The starting design was a nanobody (VHH) of 120 residues, modelled against an acyl carrier protein from Cyanobacteriota, which it met with all three CDRs and part of its framework.

Target sequence: MTQDPPNNTTNKSHHTAEEIQLWLLSNIATQMGIEPDEIDIREPLDTYGLDSVQAIILIKKAEKLLGFKLSPMLLWHYPTIASLAERLAEELATSESETFQI

Starting design: EVQLLESGGGEVQPGGSLRLSCAASGFTFSEYIMSWYRQAPGKQREWVSEIEPDGSTYWAESVKGRFTISRDNAKNTLYLQMSSLRAEDTAVYYCAKMDISINRFGPDHWGQGTLVTVKP

Residues are numbered sequentially along each chain, not by an antibody scheme. The binder's Ile33 (CDR1), Glu50 (CDR2) and Ile100 (CDR3) gathered around Met73, in a loop of the target. Glu50 also hydrogen-bonded to target Ser71 and His77, and the Ile100 backbone to target Ser52. Binder Tyr58 lay along target Leu70, Ser71 and Pro72, framework Trp47 rested against target His77 and Tyr78, and binder Phe105 met target Ala55, Leu75 and Trp76. All structures were computed, and every outcome is a prediction drawn from a modelled interface rather than a measurement.

The mutation E50K, in CDR2, ranked far lower than the starting design. The glutamate had hydrogen-bonded to target Ser71 and His77 while touching Met73, whereas the lysine variant could not be placed reliably. Lysine reverses the charge and its side chain cannot accept hydrogen bonds, which probably made it a poor partner for these polar groups.

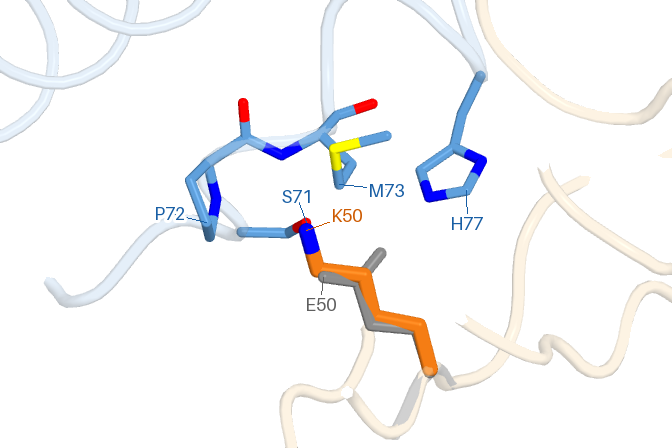
E50K laid onto the earlier pose near target Ser71, Pro72, Met73 and His77, with the old side chain gray, the new one orange and target residues blue. Each close-up shows one of several predicted models, with close polar atoms joined by dashes; a bond that most other predictions lack is treated as absent in the text.

With P107R, in CDR3, computed binding went down. The proline had only grazed target Trp76, and with arginine no dependable pose emerged. So light a contact explains little, although a long, charged side chain may have been hard to accommodate there.

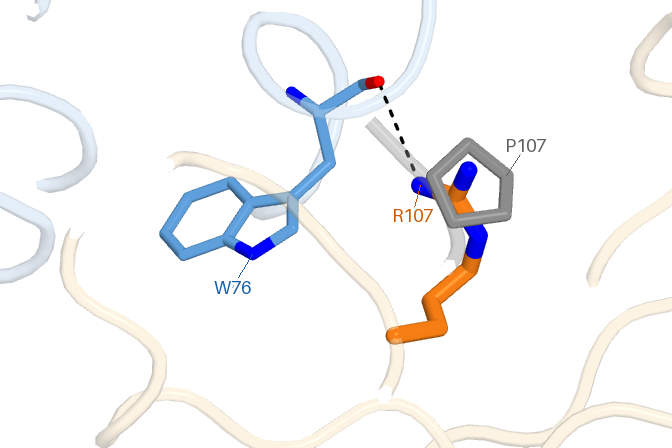
P107R beside target Trp76.

I33E, in CDR1, was predicted to destabilize the complex severely. Isoleucine had offered a nonpolar surface to target Met73, and the variant's position on the target became uncertain. The likely cost was that of bringing a carboxylate, which favors water, against a hydrophobic side chain.

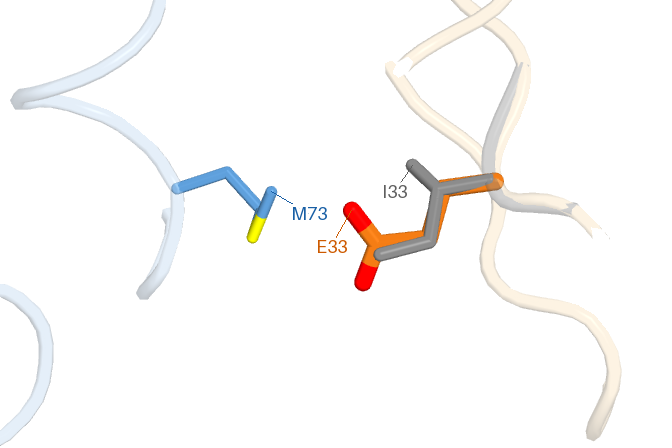
I33E laid onto the earlier pose, with target Met73.

F105Y, in CDR3, ranked higher and became the running best. The ring kept its contacts with target Ala55, Leu75 and Trp76, added Ser52 and Met73, and the residue now hydrogen-bonded to the backbone of target Pro72. Tyrosine differs from phenylalanine only by a hydroxyl, which appeared to supply a polar anchor without sacrificing aromatic packing.

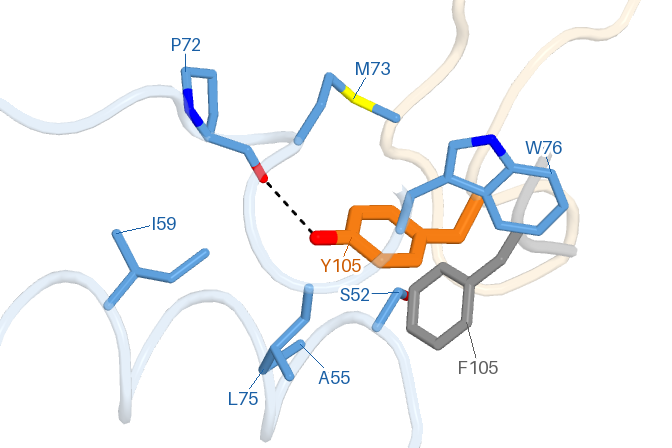
F105Y, with the old binder laid onto the new pose, among target Ser52, Ala55, Pro72, Met73, Leu75 and Trp76.

On this Tyr105 background, the CDR3 mutation G106V was predicted to be very harmful. Glycine had made only glancing contact with target Met73 and Trp76, yet valine left the binder without a credible placement. The loop may have needed either the small size of glycine or the backbone angles it permits.

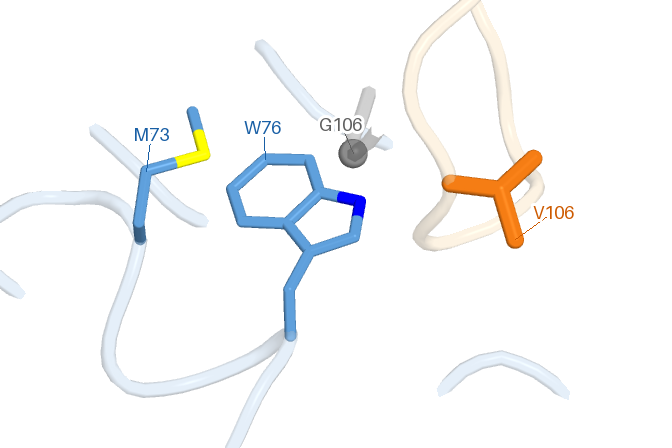
G106V next to target Met73 and Trp76.

Computed binding went up when D99V and P107V were made together in CDR3, and both were carried forward. Position 99 still only brushed target Met73, and Val107 lay against target Trp76, as proline had in the running best. Nearby, binder Ile100 gained a contact with target Pro72. The valines may have let the loop settle better on this nonpolar patch, but neither was tested alone, so the credit could not be divided.

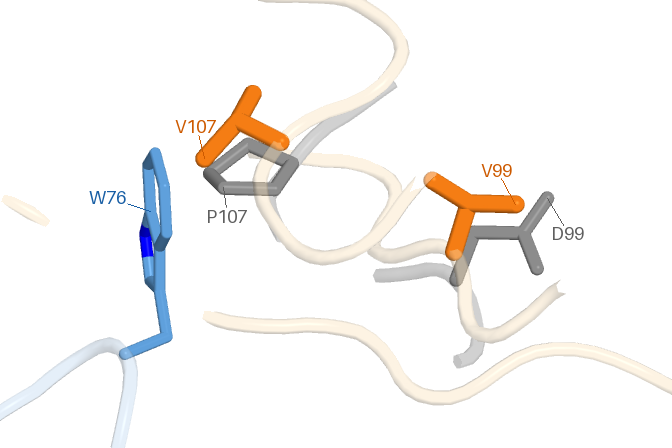
D99V and P107V, shown with target Trp76.

The CDR3 variant I100L ranked lower than the new running best. Isoleucine had touched target Ile56, Pro72 and Met73, and leucine retained Ile56 and Met73 but lost Pro72. Because the two side chains are equal in size and similarly hydrophobic, the result suggested that the position of the branch mattered to the fit.

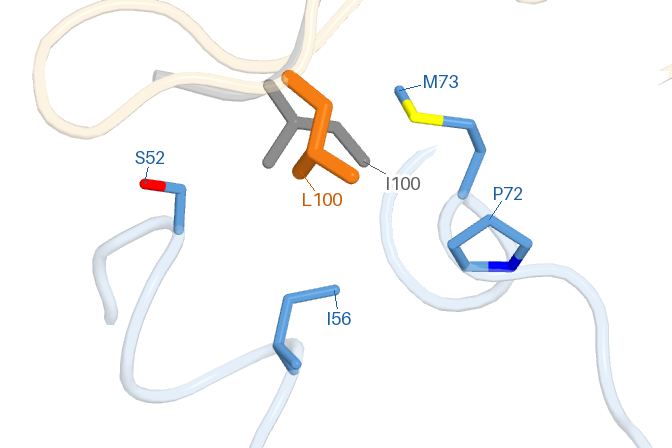
I100L among target Ser52, Ile56, Pro72 and Met73.

G106V was tried again, now alongside Val99 and Val107, and computed binding fell steeply. As before, glycine's faint contacts with target Met73 and Trp76 gave way to a complex that could not be modelled with confidence. The neighboring mutations had evidently not made the loop more tolerant of valine here.

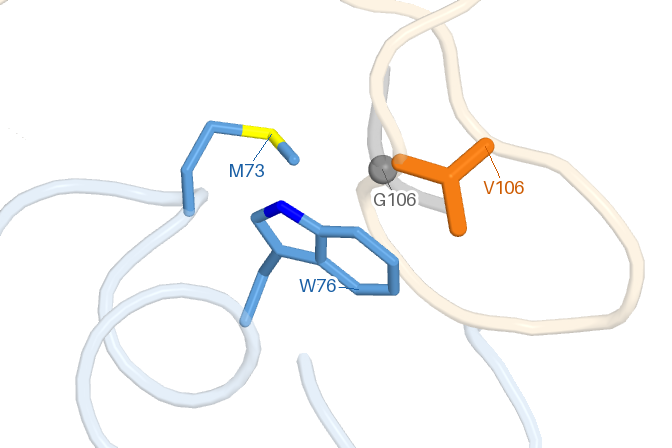
G106V in the Val99 and Val107 background, laid onto the earlier pose by target Met73 and Trp76.

S101D, also in CDR3, was predicted to be helpful and joined the running best. Serine and aspartate made the same backbone hydrogen bond to target Ser52, while a hydrogen bond elsewhere, between binder Ser56 and target Lys69, disappeared. These contacts did not account for the gain.

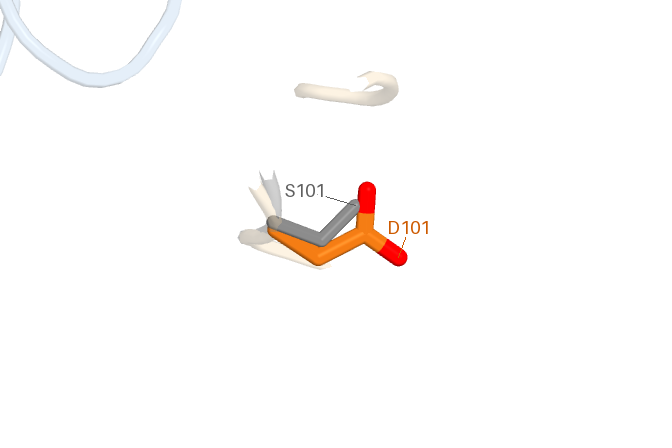
S101D, with no target residue close enough to be drawn.

Y105L was predicted to destabilize the complex greatly. In the running best, Tyr105 sat among target Ser52, Ala55, Met73, Leu75 and Trp76 and hydrogen-bonded to the backbones of both Pro72 and Leu75. Leucine reached only Met73 and Trp76 and made neither bond. A new backbone hydrogen bond from binder Ile102 to target Ser52 apparently could not make up for the missing ring and hydroxyl.

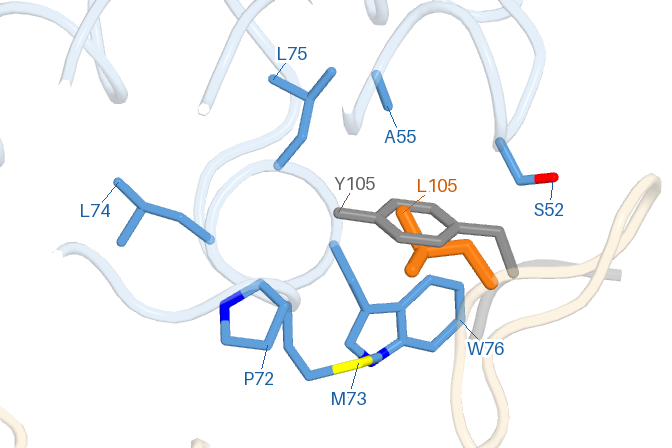
Y105L amid target Ser52, Ala55, Pro72, Met73, Leu75 and Trp76.

Y105N, at the same position, ranked far below the running best. Asparagine merely skimmed target Asp46, Ser52 and Trp76, so the packing and hydrogen bonds of tyrosine were lost, although binder Ser56 regained its bond to target Lys69. The amide is polar, but it was probably too short to reach the target backbone or fill the site.

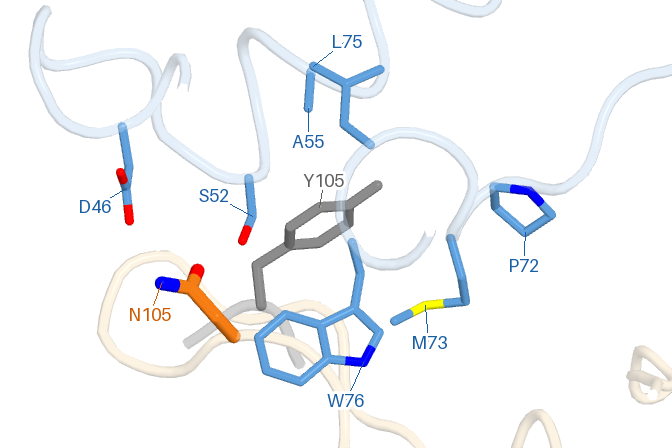
Y105N with target Asp46, Ser52, Pro72, Met73, Leu75 and Trp76.

The reversion Y105F sent computed binding sharply down. Phenylalanine preserved the contacts with target Ser52, Met73, Leu75 and Trp76, but lost Ala55 and the hydrogen bonds to the target backbone. With most of the packing intact, this variant gave the clearest indication that the hydroxyl itself mattered.

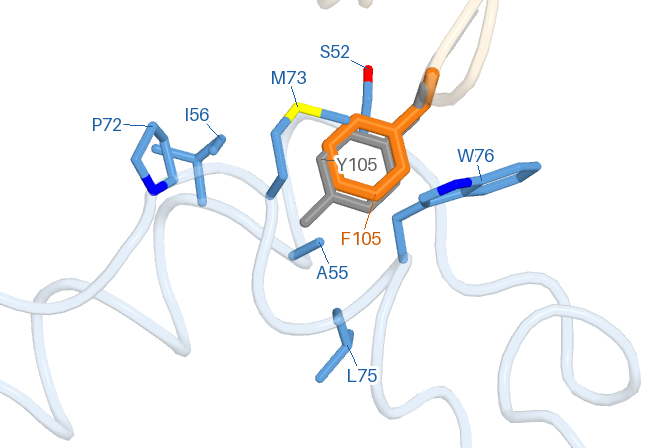
Y105F surrounded by target Ser52, Ala55, Pro72, Met73, Leu75 and Trp76.

A variant combining I33F in CDR1 with Y58L in CDR2 ranked much lower. Ile33 had rested on target Pro72 and Met73, and Tyr58 on target Leu70 and Ser71, but the double variant had no trustworthy pose. Phenylalanine may have crowded the target loop, or leucine may have covered it poorly, and the two effects could not be separated.

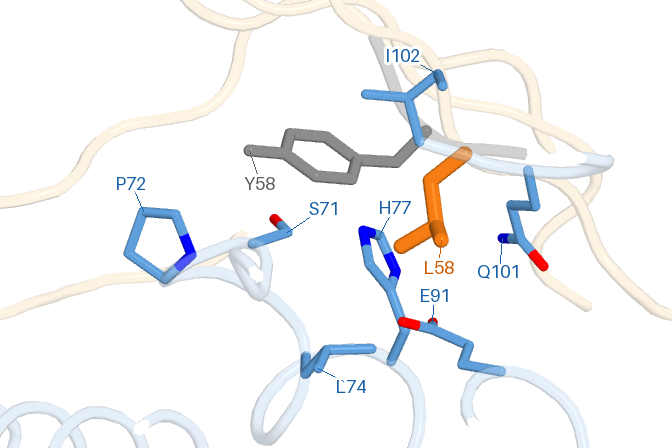
Y58L from the double variant, with target residues including Ser71, Pro72, Leu74 and His77.

In CDR3, G106M was predicted to be strongly destabilizing. Where glycine had lain just within reach of target Met73 and Trp76, methionine gave no well-defined complex. Since a flexible, unbranched side chain fared poorly just as valine had, the position seemed to favor having no side chain at all.

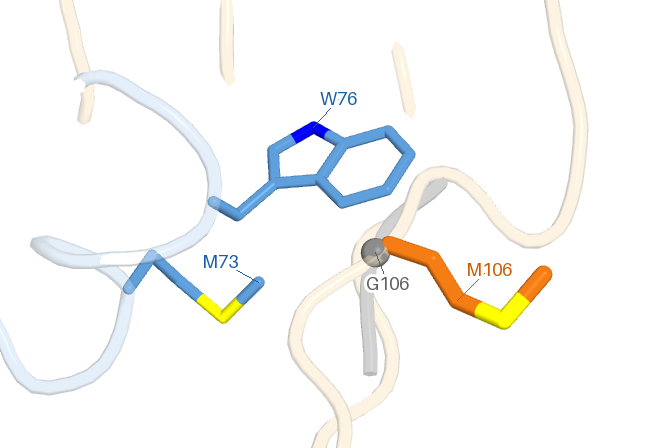
G106M laid onto the earlier pose, beside target Met73 and Trp76.

Computed binding decreased with Y58W, in CDR2. Tryptophan kept the contacts of tyrosine with target Leu70 and Ser71 and extended to Lys69, which also regained its hydrogen bond with binder Ser56. The contacts did not explain the decline, and the variant showed that touching more of the target need not improve a prediction.

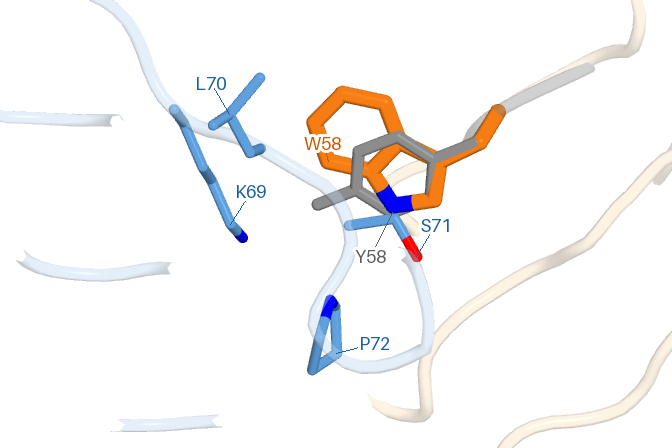
Y58W along target Lys69, Leu70, Ser71 and Pro72.

Together, Y58M in CDR2 and I100S in CDR3 were predicted to be highly harmful. Tyr58 had covered target Leu70 and Ser71, and Ile100 target Pro72 and Met73, and with both replaced the binder could not be positioned with any certainty. Losing a flat ring and a branched nonpolar group plausibly removed too much support from one target loop, though the share of each mutation was unknown.

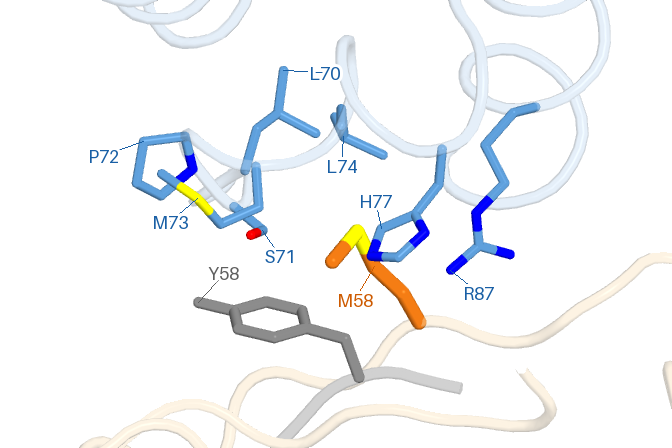
Y58M from the double variant, with target residues including Leu70, Ser71, Pro72 and Met73.

The best design overall carried D99V, S101D, F105Y and P107V. It ranked far higher than the starting design, and its interface was predicted with confidence.

Final design: EVQLLESGGGEVQPGGSLRLSCAASGFTFSEYIMSWYRQAPGKQREWVSEIEPDGSTYWAESVKGRFTISRDNAKNTLYLQMSSLRAEDTAVYYCAKMVIDINRYGVDHWGQGTLVTVKP

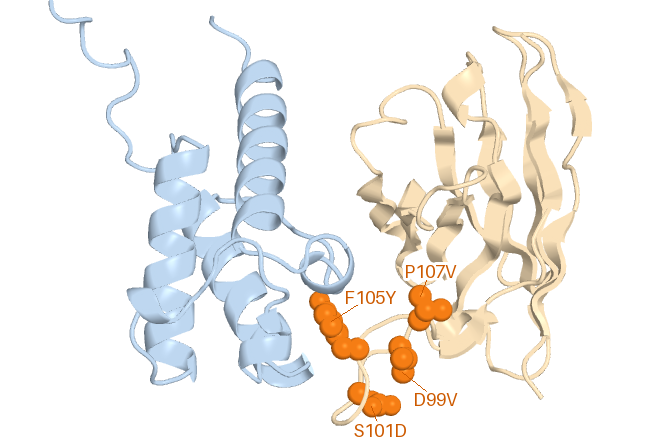
The whole final complex, with the target pale blue, the binder pale orange and the side chains that differ from the start as orange spheres.

Taken together, the predictions favored a binder that enclosed the target's Pro72 and Met73 with closely fitting nonpolar side chains and satisfied the polar groups around them. The clearest preference was for tyrosine at binder position 105, where the ring met target Met73, Leu75 and Trp76 and the hydroxyl could bond to the target backbone. Isoleucine was preferred at binder positions 33 and 100, glutamate at 50 opposite target Ser71 and His77, tyrosine at 58 along target Leu70 and Ser71, and glycine at 106. Valines at 99 and 107 were favored as a pair, and aspartate at 101 for no evident structural reason.

Other binder residues contributed to the final model but were never varied, so their preferences remained untested. Met98 lay against target Met73, Tyr37 hydrogen-bonded to target Trp76, Trp47 engaged target His77 and Tyr78, and Glu52 formed a salt bridge with target Lys69. The backbone of Trp59 bonded to target Arg87 and Lys64 bonded to target Thr94, while Glu61 sat close to the like charge of target Glu90.

The predictions disfavored a positive charge at binder position 50 or 107, a negative charge at 33, added bulk at 106, and every tested replacement of Tyr105. Even the conservative exchanges to leucine at 100 and tryptophan at 58 lowered computed binding, suggesting that this surface rewarded matching shape and well-placed hydrogen bonds more than size or hydrophobicity alone.